The target is an archaeal thiamine-binding protein domain-containing protein, or possibly a single domain of it. The site of interest runs across strands, loops and helices, mixing nonpolar side chains with exposed backbone and some charged residues.

Target sequence: MVIVEFVIVPLGEKSLSRYVAEVVKLLERKGVKYQLTPMATIIEVPTVKEAFAIIEEAHELMFRLGAERVSTTVRIDDRRDKERHMEDKVKSVMAKVRGEDEGSRSGH

Starting sequence of the 89-residue minibinder: GRRERIFDYYQRFGLYFEEYSILAMEGEDTADPVANMRAVIDEFAREDPENAARLRRILDVLLSLPPDPASRDEIRALIADDYERALNQ

Structure prediction before any mutation:
């Protein structure tokens, strides 16, 4: 499986939630395994080719919704040295958040 | 609920941050995305002033940095970390 992280930015647009909601509907219609974060959309697909087909469709959707300029950033992790799934990647954010009141810093 | 509202604040801020970053790197006018980021922070502050204050500090750092890819990556990570902190309150 291939893990893909992407961000699609419709520049100059006011109703950003509408654009995000339509991308989610697209992913759900296609039965794509996804996770939505504030900073990016993460998907799991069988192949890189399928990843780009989904991203192309989502990118084009922005123009159909009224955007006149779209910037899309994509990161692809295609690991074939072992079998893996999205749940195997535990984000270390909780380790960083353990010190959520770590405002005091002293000692060198 | 609260989780959904926090997600919405950080998502809106994150998208305006990305717009700002693109325009700044090109040397274009950034007034609109900056104003939009400030507006999100002000909305958030009415509900959660401590988390909004941290996000405001991230905005101040962003506006002080050159518009290069490495600086953008560092700010993006700060926003993501701050989002997770806000969820766990």
């Amino acid at each position: 499986m291939v893990i893909v992280e992407f961000v699609i930015v419709p520049l100059g647009e006011k109703s950003l939630s509408r654009y995000v909601a339509e991308v989610v509907k697209l992913l759900e219609r296609k039965g794509v395994k996804y996770q939505l974060t504030p900073m990016a959309t993460i998907i799991e697909v069988p192949t890189v080719k399928e990843a780009f087909a989904i991203i192309e469709e989502a990118h084009e959707l922005m123009f159909r919704l009224g955007a006149e300029r779209v910037s899309t950033t994509v990161r692809i992790d295609d690991r074939r040295d072992k079998e893996r799934h999205m749940e195997d990647k535990v984000k270390s954010v909780m380790a960083k958040v353990r010190g959520e009141d770590e405002g005091s810093r002293s000692g060198h | 609920g609260r989780r959904e509202r926090i997600f919405d604040y950080y998502q809106r801020f994150g998208l305006y941050f990305e717009e700002y970053s693109i325009l700044a790197m090109e040397g274009e006018d950034t007034a609109d995305p900056v104003a939009n980021m400030r507006a999100v922070i002000d909305e958030f502050a009415r509900e959660d002033p401590e988390n909004a204050a941290r996000l405001r500090r991230i905005l101040d750092v962003l506006l002080s940095l050159p518009p290069d890819p490495a600086s953008r990556d560092e700010i993006r990570a700060l926003i993501a970390d701050d989002y997770e902190r806000a969820l766990n309150q």

The binder's first helix lies along the site, from the target's Pro38 and Met39, past its Val20, Leu16, Val9 and Leu11, to its Arg69. The binder's fourth helix also rests against Pro38 and Met39.

Nothing here has been measured: every structure and effect is predicted. Each mutant is compared with the parent sequence, meaning the best design up to that point.

## Positions 23 and 83

Q: Does p.Leu23Asp/p.Tyr83Leu affect how the binder binds the target?

A: It seems to: predicted binding weakens greatly, so the parent sequence stays. Binder Leu23 only grazes target Leu11 and Arg69, while binder Tyr83 rests on target Pro38. The mutant cannot be placed reliably on the target. A charge near a nonpolar patch could be costly, as could losing the ring against proline, but the effects cannot be separated.

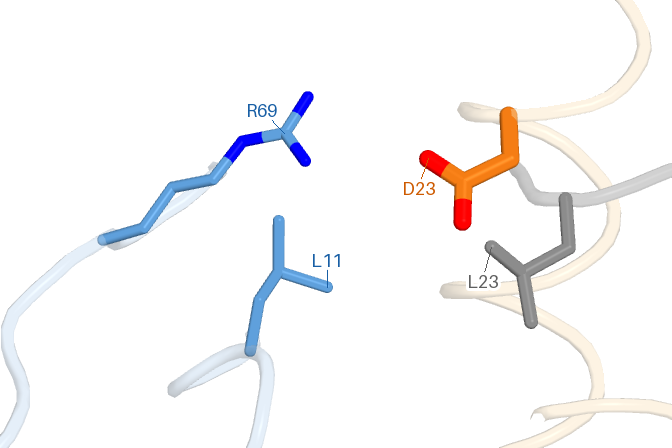
The p.Leu23Asp change near target Leu11 and Arg69, with the old side chain gray, the new one orange and target residues blue. The close-ups each come from a single predicted structure, whose polar contacts are dashed; the description keeps to bonds found in a majority of the models.

## Position 85

Q: Is binding increased, decreased or unchanged by p.Arg85Val?

A: Essentially unchanged, by prediction. Neither arginine nor valine keeps a contact with the target from this spot on the fourth helix, which probably explains the indifference. The change is not kept.

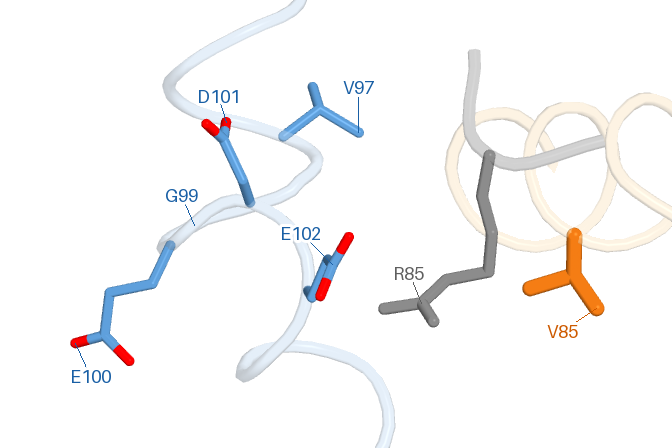
The p.Arg85Val change, with target Val97 and Gly99 through Glu102.

## Leucine at position 11

Q: What is the expected affinity change for p.Gln11Leu?

A: An increase is expected. In the first helix, binder Gln11 lies against target Val20 and Pro38. Leucine keeps those partners and also reaches target Ser17. Valine and proline side chains offer an amide no hydrogen bonds, so a hydrocarbon of similar size plausibly suits them better. This mutant becomes the parent sequence.

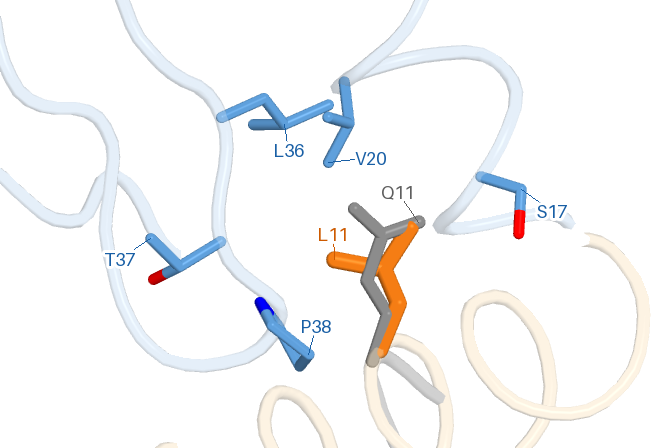
The p.Gln11Leu change among target Ser17, Val20, Leu36, Thr37 and Pro38.

## Positions 19 and 76

Q: Does p.Glu19Ser/p.Arg76Asp alter binding?

A: Apparently so: modelled binding is much weaker, and both changes are dropped. Binder Glu19 lies along target Leu11 and hydrogen-bonds to the backbone of target Gly12, whereas serine merely brushes target Val9 and Leu11. In the fourth helix, Arg76 presses against target Met39, which aspartate hardly reaches. Binder Phe17 loses Met39 too. Both replacements may simply be too short.

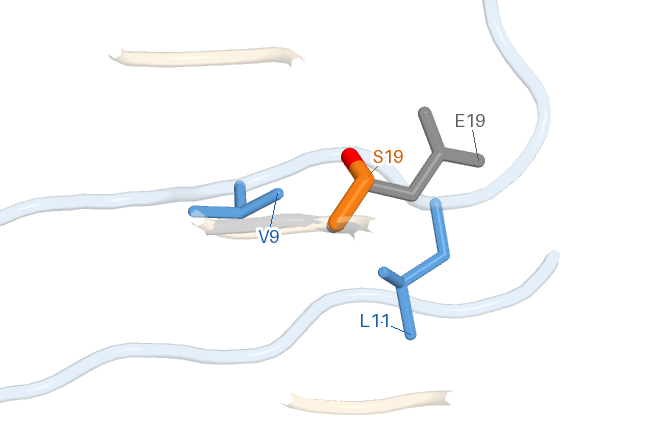
The p.Glu19Ser change near target Val9 and Leu11, with the old binder laid onto the new pose.

## Positions 11, 12 and 19

Q: Does p.Leu11Phe/p.Arg12Tyr/p.Glu19Asn leave binding increased, decreased or unchanged?

A: Sharply decreased, in the prediction, so the parent sequence stands. Binder Phe11 keeps target Val20 and Pro38 but trades Ser17 for Thr37. Binder Tyr12 settles on target Ser17 and Val20, where arginine only skims Ser17. Binder Asn19 touches target Val9 and Leu11 but lacks glutamate's backbone hydrogen bond.

Elsewhere, binder Asn36 gains a hydrogen bond to the backbone of target Lys14, and binder Glu18 loses target Val9. Crowding by adjacent rings and the shorter reach at position 19 are both possible causes.

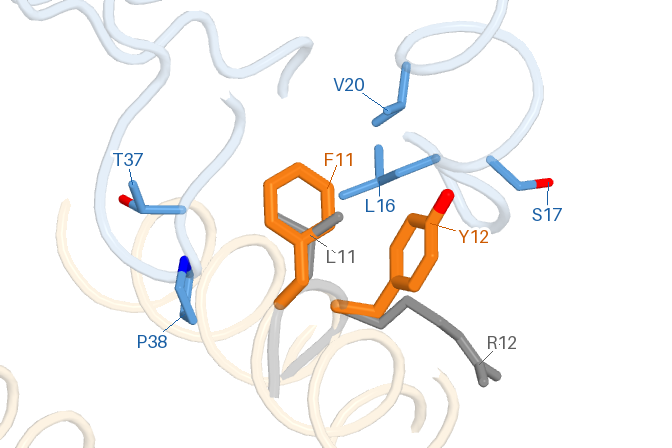
The p.Leu11Phe/p.Arg12Tyr changes near target Leu16, Ser17, Val20, Thr37 and Pro38, with the old binder laid onto the new pose.

## Position 39

Q: What affinity change is expected from p.Ala39Gly?

A: None to speak of, and it is not kept. This position in the binder's second helix has no lasting target contact with either residue. Binder Phe17 slips away from target Met39, apparently at little cost.

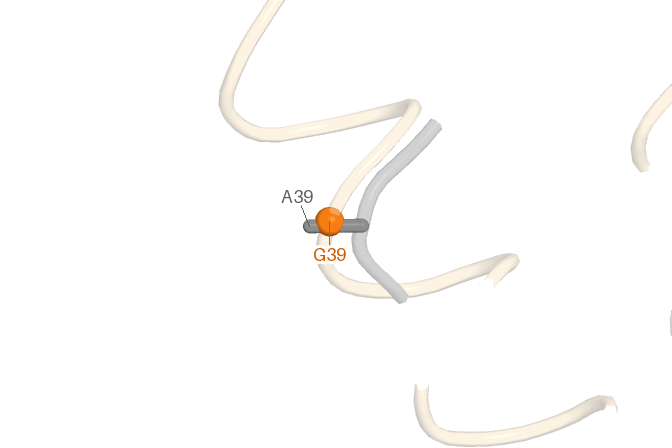
The p.Ala39Gly change, with no target residue close enough to draw.

## Positions 10, 11 and 16

Q: Does p.Tyr10Phe/p.Leu11Gln/p.Tyr16Lys make a difference to binding?

A: It seems to: computed binding falls steeply, and the mutant is discarded. In the parent sequence, Tyr10 meets target Pro38, Leu11 meets target Ser17, Val20 and Pro38, and Tyr16 meets target Leu16. No dependable bound arrangement emerges for the mutant. Putting glutamine and lysine against nonpolar partners is a plausible problem, though no single change can be blamed.

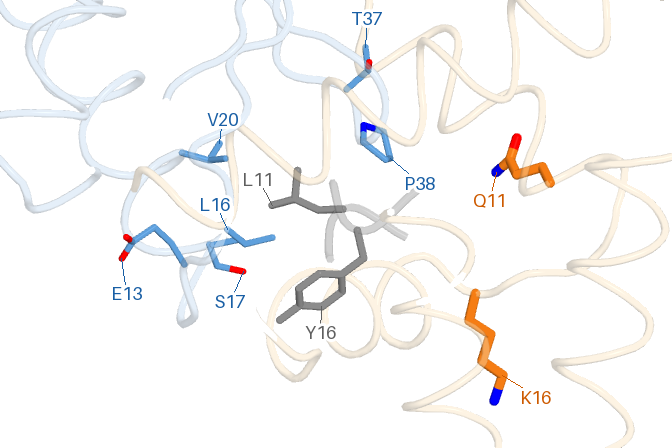
The p.Leu11Gln/p.Tyr16Lys changes near target Glu13, Leu16, Ser17, Val20 and Pro38, with the mutant laid onto the earlier design's pose.

## Position 10

Q: Is binding increased, decreased or unchanged with p.Tyr10Glu?

A: Decreased, by prediction, so tyrosine stays. Both residues contact target Pro38, suggesting that the quality of the contact matters. An aromatic face stacks well on a proline ring, while glutamate offers less nonpolar surface and a charge that proline cannot balance.

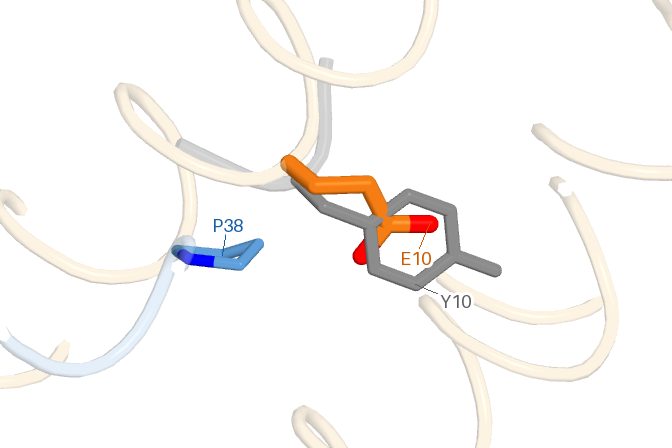
The p.Tyr10Glu change beside target Pro38.

## Tryptophan at position 11

Q: What should p.Leu11Trp do to affinity?

A: A decrease is predicted, and leucine remains. Tryptophan retains target Ser17, Val20 and Pro38 and adds target Leu16. Touching more of the target need not mean fitting better: the large, rigid ring may sit awkwardly in a space that suits leucine.

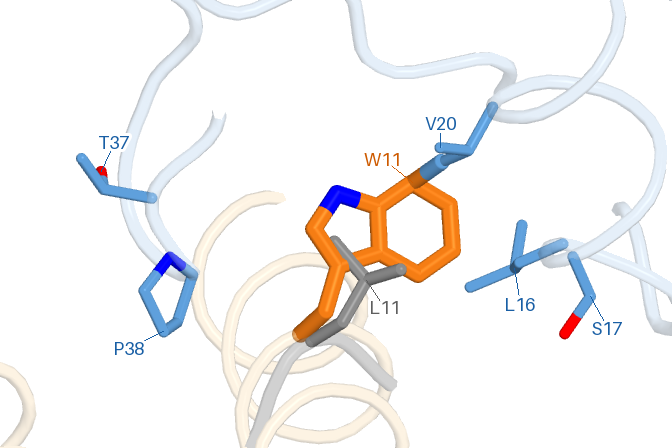
The p.Leu11Trp change among target Leu16, Ser17, Val20, Thr37 and Pro38.

## Positions 3 and 30

Q: Does p.Arg3Glu/p.Thr30Val affect binding?

A: It doesn't appear to: predicted binding is about the same. Binder position 3 is in the first helix and position 30 in a loop, and neither engages the target consistently before or after. Neither change is carried forward.

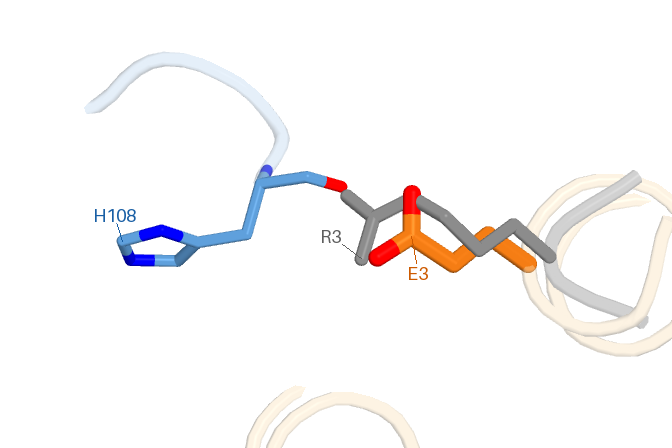
The p.Arg3Glu change, with target His108.

## Positions 14 and 16

Q: Does p.Gly14Asn/p.Tyr16Phe increase binding, decrease it or leave it unchanged?

A: It increases predicted binding, giving a new parent sequence. Binder Gly14, in the first helix, scarcely meets target Met39. Asparagine lies against that methionine and hydrogen-bonds to the backbone of target Pro38. Binder Phe16 keeps tyrosine's contact with target Leu16 and adds target Lys14. Meanwhile, Met39 gains binder Ala80 and loses binder Phe17.

An amide suits an exposed backbone carbonyl, and phenylalanine suits leucine and the hydrocarbon stem of lysine. Either change, or both, could supply the gain.

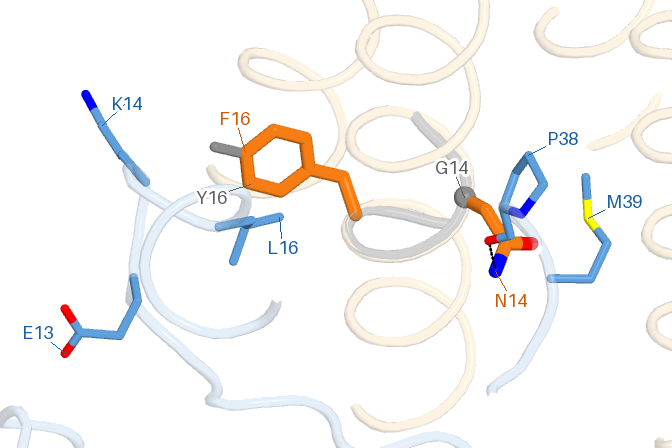
The p.Gly14Asn/p.Tyr16Phe changes near target Glu13, Lys14, Leu16, Pro38 and Met39, with the old binder laid onto the new pose.

## Position 19

Q: What is the expected affinity change for p.Glu19Gln?

A: Next to none, so the parent sequence is retained. Glutamine still lies along target Leu11, but hydrogen-bonds to the target backbone at Pro10 and Glu13 instead of Gly12. Binder Ile22 also picks up target Val9. Unlike glutamate, glutamine can donate hydrogen bonds as well as accept them, yet the exchange looks roughly even.

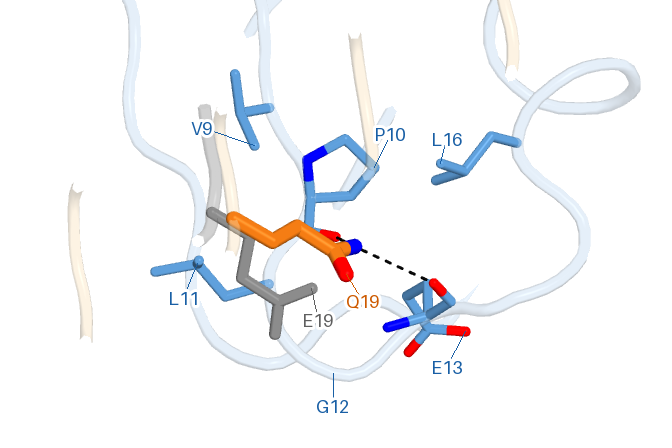
The p.Glu19Gln change beside target Val9 through Glu13 and Leu16.

## Positions 19, 36 and 81

Q: Does p.Glu19Gln/p.Asn36Asp/p.Asp81Ala influence binding?

A: It seems to: modelled binding weakens greatly, and the mutant is set aside. Binder Gln19 keeps target Leu11 and shifts its backbone hydrogen bond from target Gly12 to Glu13. In the second helix, Asp36 forms a salt bridge with target Lys14, which asparagine simply leans on. Binder position 81, in the fourth helix, makes no persistent target contact either way.

The first helix's other contacts shift too. Its Asn14 gains packing against target Pro38 and its Leu15 against target Val20, but its Asp8 loses a hydrogen bond to target Ser17, its Leu11 loses Val20, and its Phe16 loses Lys14. These losses may outweigh the salt bridge.

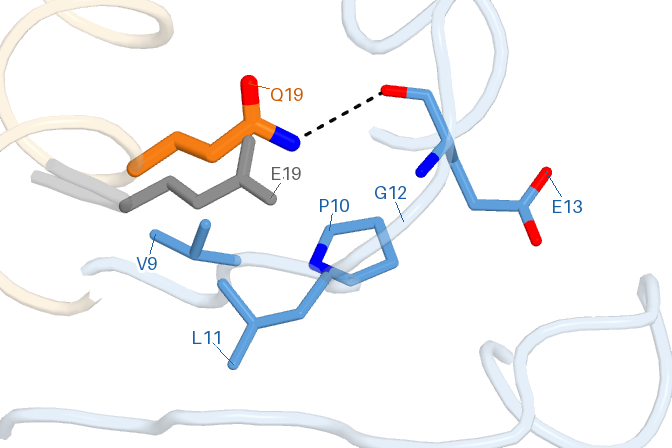
The p.Glu19Gln change beside target Val9 through Glu13.

## Positions 19, 36 and 62

Q: Is binding increased, decreased or unchanged by p.Glu19Gln/p.Asn36Asp/p.Leu62Ala?

A: Increased, by prediction, and all three changes enter the parent sequence. Binder Gln19 stays on target Leu11 and exchanges the backbone of target Gly12 for that of Pro10 and Glu13. Binder Asp36 preserves the packing against target Lys14 while adding a salt bridge. Binder Ile22 gains target Val9, and binder Arg76 gains a hydrogen bond to the backbone of target Met39.

Position 62, in the binder's third helix, has no stable target contact as leucine or alanine. This mutant and the previous one differ only at positions 62 and 81, so direct contacts do not explain their opposite outcomes. An indirect effect on how the helices settle is possible.

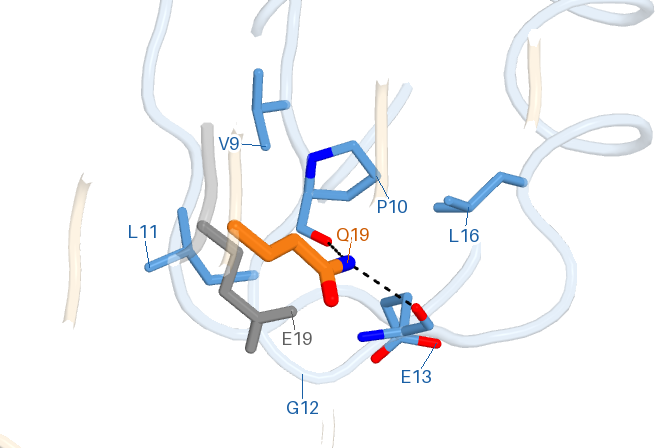
The p.Glu19Gln change with target Val9 through Glu13 and Leu16.

## Position 15

Q: What affinity change is expected for p.Leu15Phe?

A: A predicted decrease, so leucine is kept. Binder Leu15 rests on target Leu16, and phenylalanine additionally reaches target Pro10. However, binder Asp8 loses its hydrogen bond to target Ser17, and binder Leu11 loses target Val20. The bulkier ring may nudge the first helix out of position.

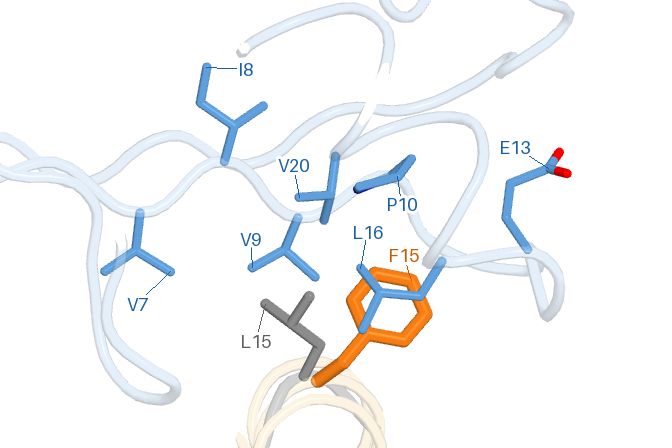
The p.Leu15Phe change near target Val7 through Pro10, Glu13, Leu16 and Val20.

## Positions 11 and 14

Q: Does p.Leu11Gln/p.Asn14Gly affect binding?

A: It seems to: predicted binding weakens, and neither reversal is kept. Binder Gln11 touches target Val20 and Pro38 just as leucine does, but with a more polar side chain. Binder Gly14 gives up the hydrogen bond to Pro38 and most of the contact with target Met39. Binder Ala80 also loses Met39, and a new salt bridge from binder Arg76 to target Glu5 apparently fails to compensate. The result fits the earlier preference for leucine without isolating asparagine's contribution.

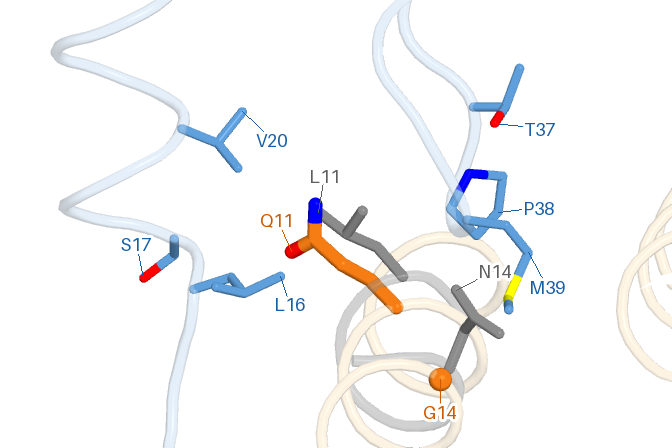
The p.Leu11Gln/p.Asn14Gly changes near target Leu16, Ser17, Val20, Thr37, Pro38 and Met39.

## What the target wants

The best design is p.Gln11Leu/p.Gly14Asn/p.Tyr16Phe/p.Glu19Gln/p.Asn36Asp/p.Leu62Ala. It is predicted to bind far better than the starting design, and its interface is modelled with confidence.

Final sequence: GRRERIFDYYLRFNLFFEQYSILAMEGEDTADPVADMRAVIDEFAREDPENAARLRRILDVALSLPPDPASRDEIRALIADDYERALNQ

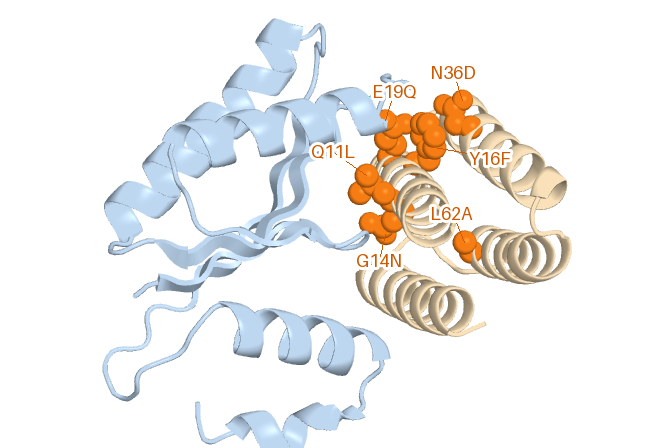
The final complex, with the target pale blue, the binder pale orange and side chains that differ from the start as orange spheres.

The predictions favor a first helix with well-sized nonpolar side chains: an aromatic ring at position 10 against target Pro38, leucine at 11 against target Val20 and Pro38, and leucine at 15 against target Leu16. They also favor the pairing of asparagine at 14, by target Pro38 and Met39, with phenylalanine at 16, by target Lys14 and Leu16.

Binder position 19 appears to suit glutamate or glutamine, both long enough to hydrogen-bond to the target's loop backbone. Binder Asp36 complements target Lys14, though that salt bridge does not guarantee a gain. In the fourth helix, Arg76, Ile79, Ala80 and Tyr83 cover the target's Pro38 and Met39. Binder Phe7, Ile22 and Glu26 also line the modelled interface, but their importance is untested.

The predictions argue against bulky rings at binder positions 11 and 15, glutamine at 11 and glutamate at 10. With less certainty, because the changes come in groups, they also discourage short side chains at 19 and 76, lysine at 16, aspartate at 23 and removing the ring at 83.